# Substitutions in a nanobody against a cyclic nucleotide-binding domain-containing protein

The target is a cyclic nucleotide-binding domain-containing protein from an Acidobacteriota bacterium.

Target sequence: MLTVLEKVEILQKVPLFRDVPTESLARIAAIAQEVALEPRKVLYKENAAADTMFVVLEGEISLVANGQERQKLGPHRVAGALALLASTPQPESAVALLPTVALEIDQQEFHDVMADDFNVTRGILRAVIRQMSAESQG

Starting nanobody, numbered sequentially along the chain: EVQLQESGGGLVQAGGSLRLSCAASGSISKFFEIGWYRQAPGKQREVVAVIANSGSTAYVDSVKGRFTISRDNAKNTVYLQMNSLKPEDTAVYYCNVLWDPITGRDEWGKGTLVTVSS

Here is the predicted structure of the unmutated complex.
Amino acid sequence: MLTVLEKVEILQKVPLFRDVPTESLARIAAIAQEVALEPRKVLYKENAAADTMFVVLEGEISLVANGQERQKLGPHRVAGALALLASTPQPESAVALLPTVALEIDQQEFHDVMADDFNVTRGILRAVIRQMSAESQG
Amino acid sequence: EVQLQESGGGLVQAGGSLRLSCAASGSISKFFEIGWYRQAPGKQREVVAVIANSGSTAYVDSVKGRFTISRDNAKNTVYLQMNSLKPEDTAVYYCNVLWDPITGRDEWGKGTLVTVSS
Repeated sequence: MLTVLEKVEILQKVPLFRDVPTESLARIAAIAQEVALEPRKVLYKENAAADTMFVVLEGEISLVANGQERQKLGPHRVAGALALLASTPQPESAVALLPTVALEIDQQEFHDVMADDFNVTRGILRAVIRQMSAESQG
Repeated sequence: EVQLQESGGGLVQAGGSLRLSCAASGSISKFFEIGWYRQAPGKQREVVAVIANSGSTAYVDSVKGRFTISRDNAKNTVYLQMNSLKPEDTAVYYCNVLWDPITGRDEWGKGTLVTVSS
């Protein structure tokens, strides 16, 4: 079982949290639950409400839409973050096809952290804008 | 529906190599993922290596660097190259074609035995 400090160290490596100060990451770590995902575990389905997101620690999560793999998410990547942040339906299903360990973060608890600590919100916003800028350079 | 037939198993000394093949009797062009699984005596079947329709591969930690999964689409065949074999790799190895990861619809081969002596 991971300590809060160990969770903070992992979260520092996650691109979504790149611009979140370390002391603010502790608040995210406090609501993150370590989960073991057996092969073939479906985490959430396409068009479902965005109740959670998952930070991969070991293994991988496959994002699936229309019967096709859209993306594989390895360590330090996050499944379900954008839909969770926007409170929109998930655009893809998420499934663990190999033994996987992740940090599970609940939407309501994450929104509460964002509301209570603007440094979290600003850091997330900067990461999203950076991703949008990179995609538009194609 | 396809039929899967594994081959290439056998007895090998530790440190040796084997190449497993999985031939499909019909088209597997619409598969989501094909993989190799193994079941040692008294243990549950476990995933070893997978290859997605995109060509992306993944391996469990215990075989990384030693095993390589590959496929030949023209032959409807998937391979598992197993190097630096250890006694703990002893198991029946199965091929699996996963059509739909959300429902779990798949098909299994009959298995091929690999025995690694120390």

All structures and outcomes here are computed predictions, untested by experiment.

1. Does changing isoleucine 102 to threonine make the binder less effective in the model? No, more effective, and this mutant becomes the best design so far. In CDR3, Ile102 rests against the target's Lys45 and Ser93, whereas threonine only grazes them and Val42. The gain may arise in CDR2, where binder Asn53 forms new hydrogen bonds to target Gln68 and the Gly67 backbone.

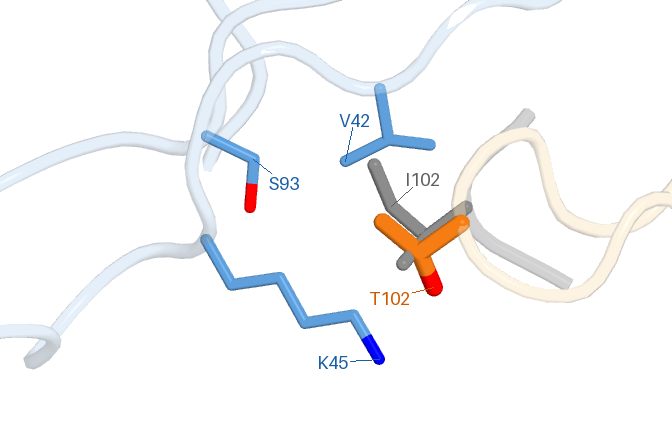
Isoleucine 102 to threonine near target Val42, Lys45 and Ser93, with the old side chain gray, the new one orange and target residues blue. These views use one predicted model apiece and draw its polar contacts as dashes; only those that persist from model to model count as bonds in the text.

2. Are phenylalanine 32 to tyrosine and alanine 58 to valine together likely to harm binding? Yes, they are predicted to be very harmful. Phe32 in CDR1 lies against the target's Val64, Glu69 and Leu97, and Ala58 in CDR2 against its Leu98. The mutant cannot be placed reliably, so neither substitution can be singled out.

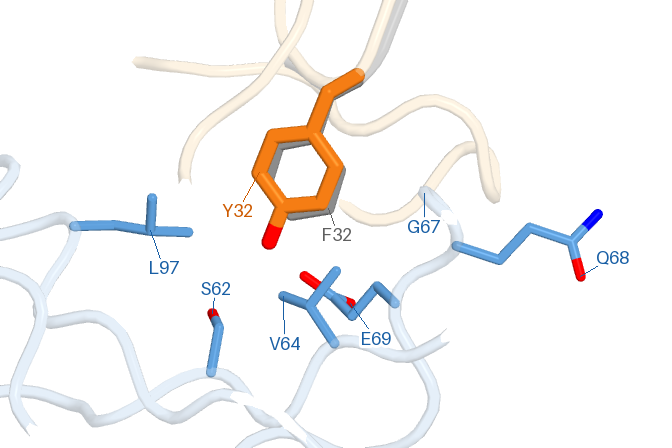
Phenylalanine 32 to tyrosine near target Val64, Glu69 and Leu97.

3. Is the alanine 58 to threonine mutant a stronger predicted binder than the best design so far? No, much weaker. Threonine keeps the contact with target Leu98 and adds hydrogen bonds to Glu60 and Lys72, but binder Val50 loses touch with that leucine. The extra bulk may disturb a close fit.

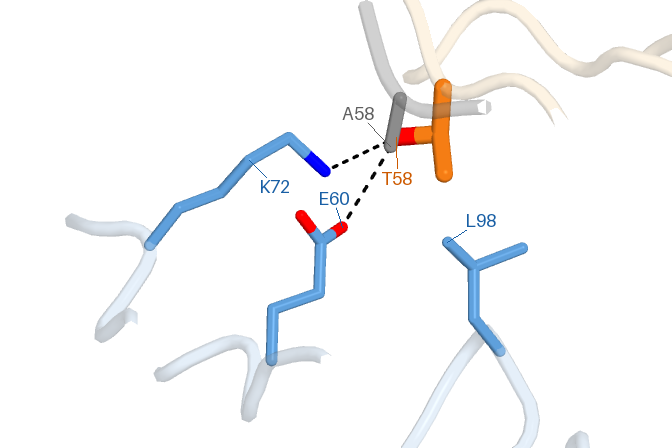
Alanine 58 to threonine near target Glu60, Lys72 and Leu98.

4. Does serine 54 to alanine make the binder less effective in the model? Yes, far less. Ser54 in CDR2 hydrogen-bonds to target Glu69, while alanine, lacking the hydroxyl, makes no lasting contact. Binder Val50, Ala52 and Asn53 also lose contacts, suggesting that this bond helps seat the loop.

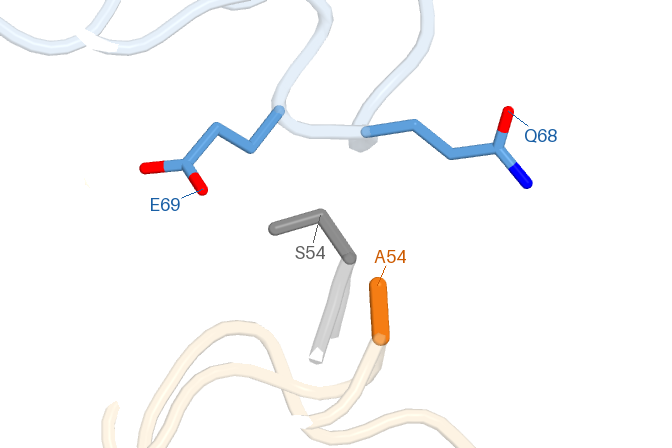
Serine 54 to alanine near target Gln68 and Glu69.

5. Is glutamate 33 to glutamine likely to harm binding? No, it is predicted to be about neutral, and it is not kept. Glu33 in CDR1 leans on target Leu97, which glutamine only brushes. Binder Phe32 and Val50 each lose a contact, while Thr57 gains a backbone hydrogen bond to target Lys72. The charge at 33 appears dispensable.

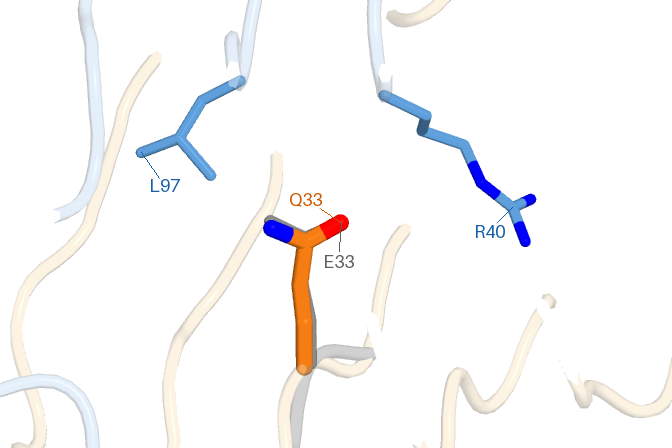
Glutamate 33 to glutamine near target Arg40 and Leu97.

6. Is the mutant with phenylalanine 32 to serine and threonine 102 to serine a stronger predicted binder than the best design so far? No, much weaker. Ser102 reaches the target's Lys45, but Ser32 merely skims its Val64 and Gly67, giving up the ring's broad contact. That loss is a plausible cause, though the pairing leaves it unproven.

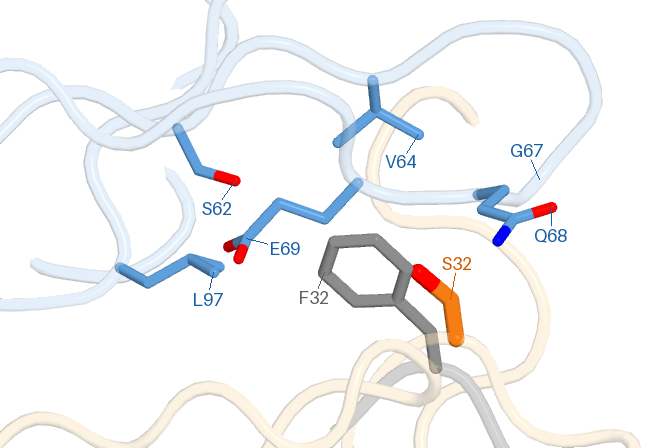
Phenylalanine 32 to serine near target Val64, Gly67, Glu69 and Leu97.

7. Do serine 54 to arginine and asparagine 96 to glutamine make the binder less effective in the model? Yes, far less. Ser54 hydrogen-bonds to the target's Glu69, and Asn96 in CDR3 to its Arg40. Longer side chains may not fit these bonds, but the model finds no trustworthy arrangement to show which is responsible.

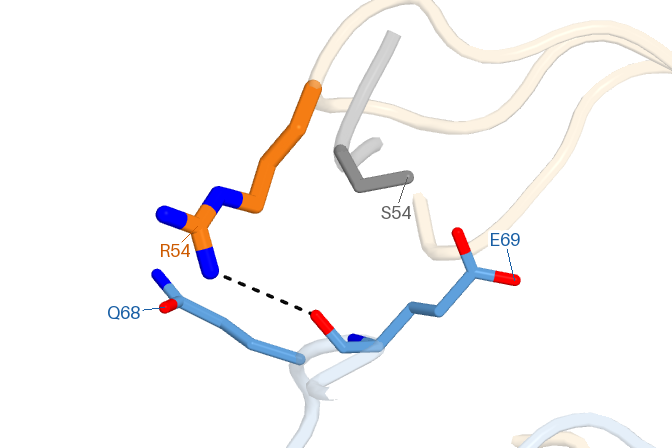
Serine 54 to arginine near target Gln68 and Glu69.

8. Is serine 56 to glycine likely to harm binding? Yes, the predicted harm is large. Ser56 gives CDR2 another hydrogen bond to target Glu69, whereas glycine only grazes Lys72. Binder Asn53 and Ser54 also lose contacts, perhaps because the loop loses an anchor and becomes more flexible.

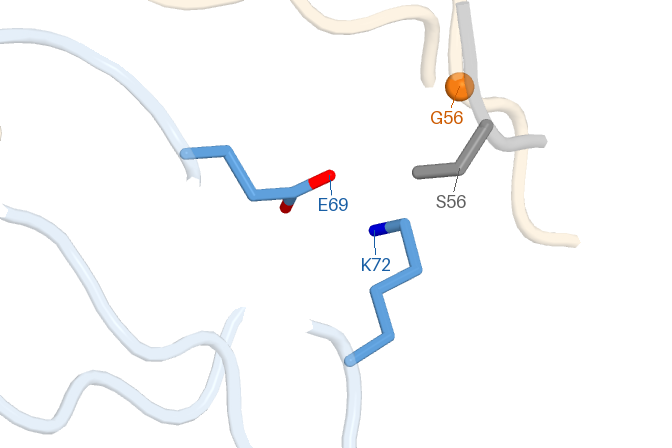
Serine 56 to glycine near target Glu69 and Lys72.

9. Is the phenylalanine 32 to arginine mutant a stronger predicted binder than the best design so far? No, much weaker, with no reliable placement on the target. Although target Glu69 is nearby, a charged side chain probably cannot replace the ring against the nonpolar Val64 and Leu97.

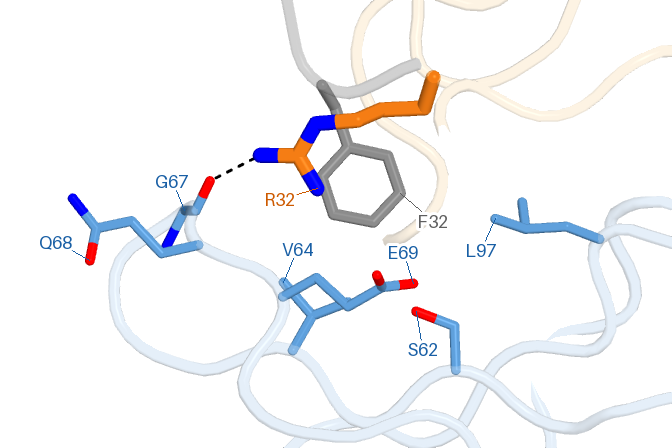
Phenylalanine 32 to arginine near target Val64, Glu69 and Leu97.

10. Does aspartate 106 to lysine make the binder less effective in the model? Yes, less effective. Asp106 in CDR3 forms a salt bridge with target Arg40, which the positively charged lysine hardly reaches. Binder Glu33 pairs with that arginine instead, apparently without making up the loss.

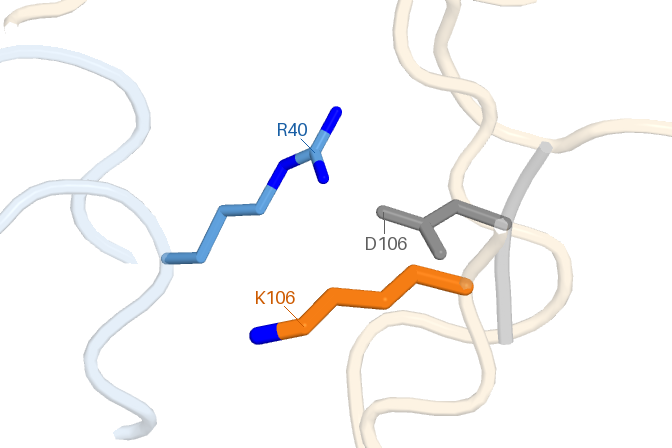
Aspartate 106 to lysine near target Arg40.

11. Is alanine 58 to leucine likely to harm binding? Yes, it is predicted to be very harmful. The side chain meets the target's Pro99 instead of its Leu98, and the binder shifts. Framework Val47 loses both target residues, and Val50 loses the leucine. As with threonine, there seems to be little room beyond a methyl group.

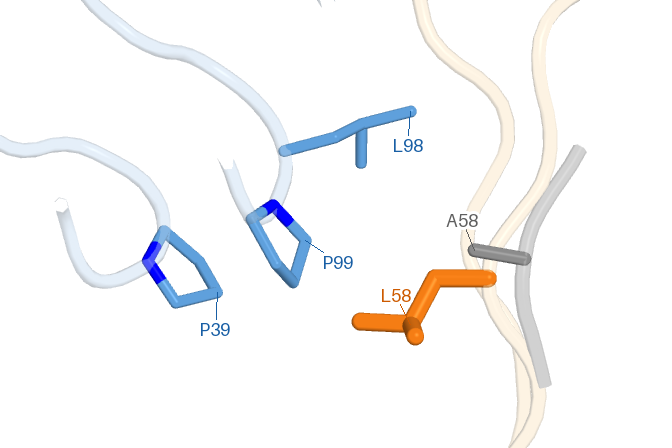
Alanine 58 to leucine near target Pro39, Leu98 and Pro99, with the old binder laid onto the new pose.

12. Is the mutant with glutamate 33 to methionine and alanine 52 to valine a stronger predicted binder than the best design so far? Yes, stronger, and both substitutions are carried forward. Residue 33 trades target Leu97 for Arg40, while Val52 in CDR2 keeps alanine's contact with target Glu69 and adds Leu97. Better nonpolar packing may outweigh contacts lost by binder Phe32, Val50 and Pro101, but the credit cannot be divided.

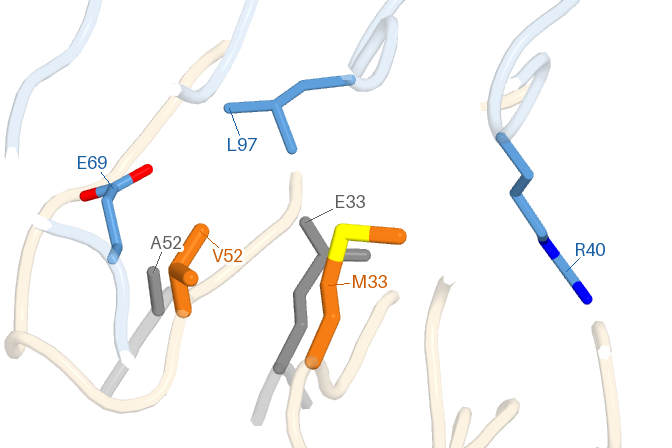
Alanine 52 to valine and glutamate 33 to methionine near target Arg40, Glu69 and Leu97.

13. Does serine 54 to aspartate make the binder less effective in the model? Yes, far less. Aspartate still touches target Glu69, but replaces a hydrogen bond with a neighboring negative charge. Repulsion probably adds to the cost of losing the hydroxyl.

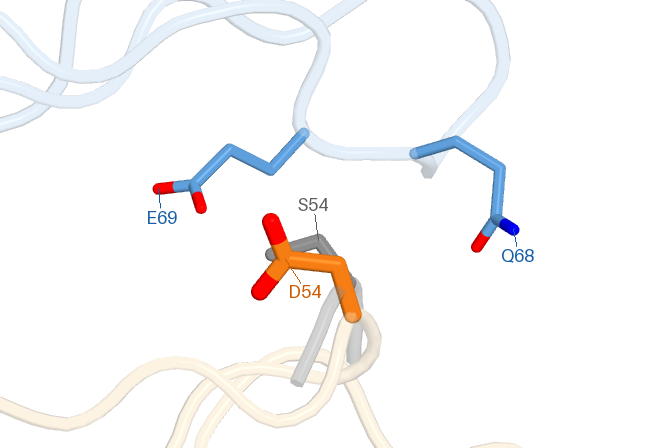
Serine 54 to aspartate near target Gln68 and Glu69.

14. Is valine 52 to tyrosine likely to harm binding? Yes, the predicted harm is large. Tyrosine keeps target Leu97 but exchanges Glu69 for Lys72, and binder Asn53 loses its hydrogen bonds to target Gly67 and Gln68. The ring may be too bulky for CDR2 to sit closely.

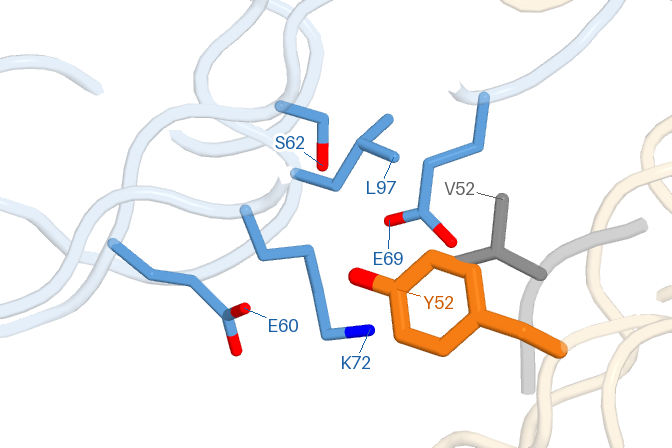
Valine 52 to tyrosine near target Glu69, Lys72 and Leu97.

15. Is the threonine 102 to isoleucine mutant a stronger predicted binder than the best design so far? Yes, stronger, and it takes over that role. Threonine only brushes the target's Val42 and Ser93, whereas isoleucine settles against its Val42 and Lys45. This reverses the first substitution, so the preference may depend on Met33 and Val52, though the contacts do not show how.

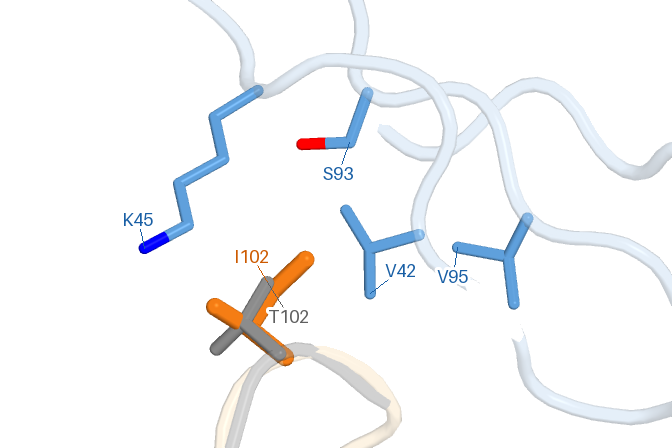
Threonine 102 to isoleucine near target Val42, Lys45, Ser93 and Val95.

16. Does aspartate 106 to tyrosine make the binder less effective in the model? Yes, far less. Tyrosine lies against target Arg40 but cannot form aspartate's salt bridge. Together with the lysine result, this suggests that the negative charge matters.

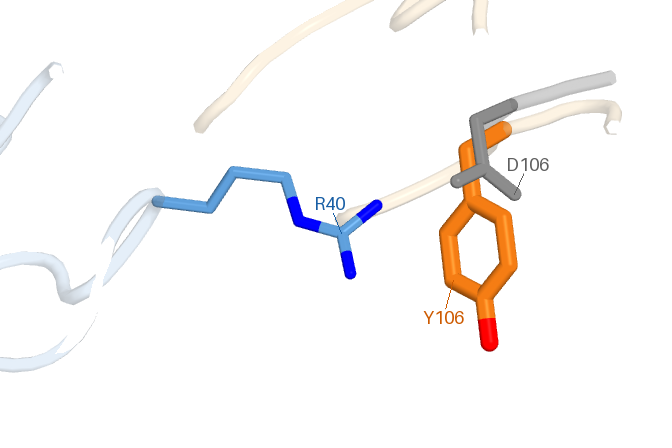
Aspartate 106 to tyrosine near target Arg40.

17. Are alanine 58 to asparagine and leucine 98 to arginine together likely to harm binding? Yes, they are predicted to be very harmful. Asn58 keeps the contact with target Leu98 and hydrogen-bonds to Lys72, but binder Ser56 loses its bond to target Glu69. In CDR3, the binder's own Leu98 rests on target Arg40, so arginine there brings like charges together. Either substitution could be responsible.

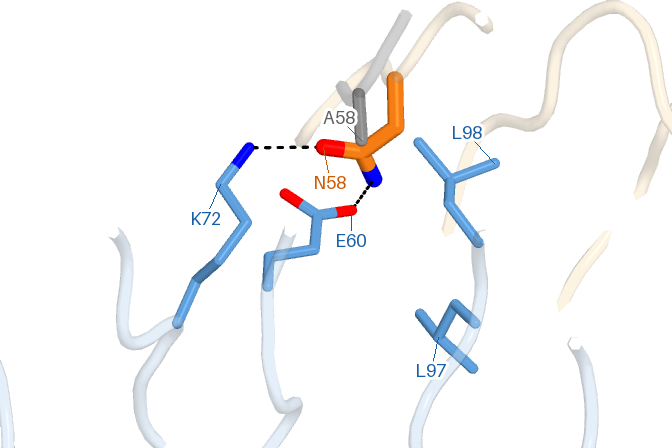
Alanine 58 to asparagine near target Glu60, Lys72, Leu97 and Leu98.

18. Is the mutant with valine 52 to glutamate and leucine 98 to tyrosine a stronger predicted binder than the best design so far? No, much weaker. Glu52 keeps valine's contacts and hydrogen-bonds to target Ser62, but puts a negative charge beside Glu69, and binder Asn53 loses two hydrogen bonds. Tyr98 stays against target Arg40 and adds a bond to its backbone. Repulsion at 52 is plausible, though untested alone.

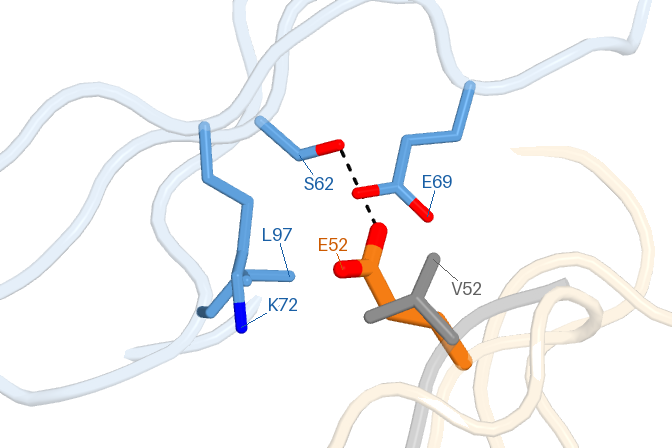
Valine 52 to glutamate near target Ser62, Glu69, Lys72 and Leu97.

The best design overall is mutant 15, with a confidently modelled interface and much better predicted binding than the start. It differs from the starting nanobody only by glutamate 33 to methionine and alanine 52 to valine.

Final sequence: EVQLQESGGGLVQAGGSLRLSCAASGSISKFFMIGWYRQAPGKQREVVAVIVNSGSTAYVDSVKGRFTISRDNAKNTVYLQMNSLKPEDTAVYYCNVLWDPITGRDEWGKGTLVTVSS

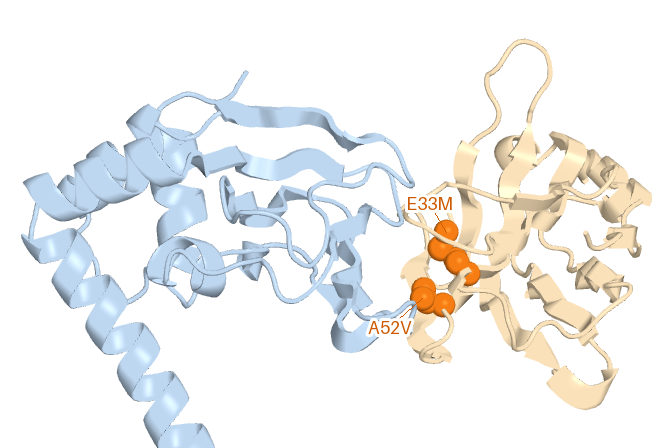
The final complex, with the target pale blue, the binder pale orange and the side chains that differ from the start as orange spheres.

Against this target, the predictions favor small hydrogen-bond donors around its Glu69, supplied by binder Ser54 and Ser56, with Asn53 bonding to the target's Gln68 and nearby backbone. At target Arg40, they favor the binder's negatively charged Asp106, accompanied by Asn96 and Leu98. Nonpolar side chains carry much of the rest: binder Phe32 against target Val64, Val52 (introduced with Met33) against Leu97, and Val47 and the small Ala58 against Leu98. Isoleucine at 102 suits target Val42 and Lys45 once Met33 and Val52 are present.

The predictions disfavor enlarging binder residue 58, placing a bulky ring at 52, replacing Phe32 with arginine, and removing either serine hydroxyl or the charge at 106. They also suggest avoiding negative charge beside target Glu69 and positive charge beside Arg40. An added hydrogen bond is no assurance of better predicted binding when neighboring contacts are lost.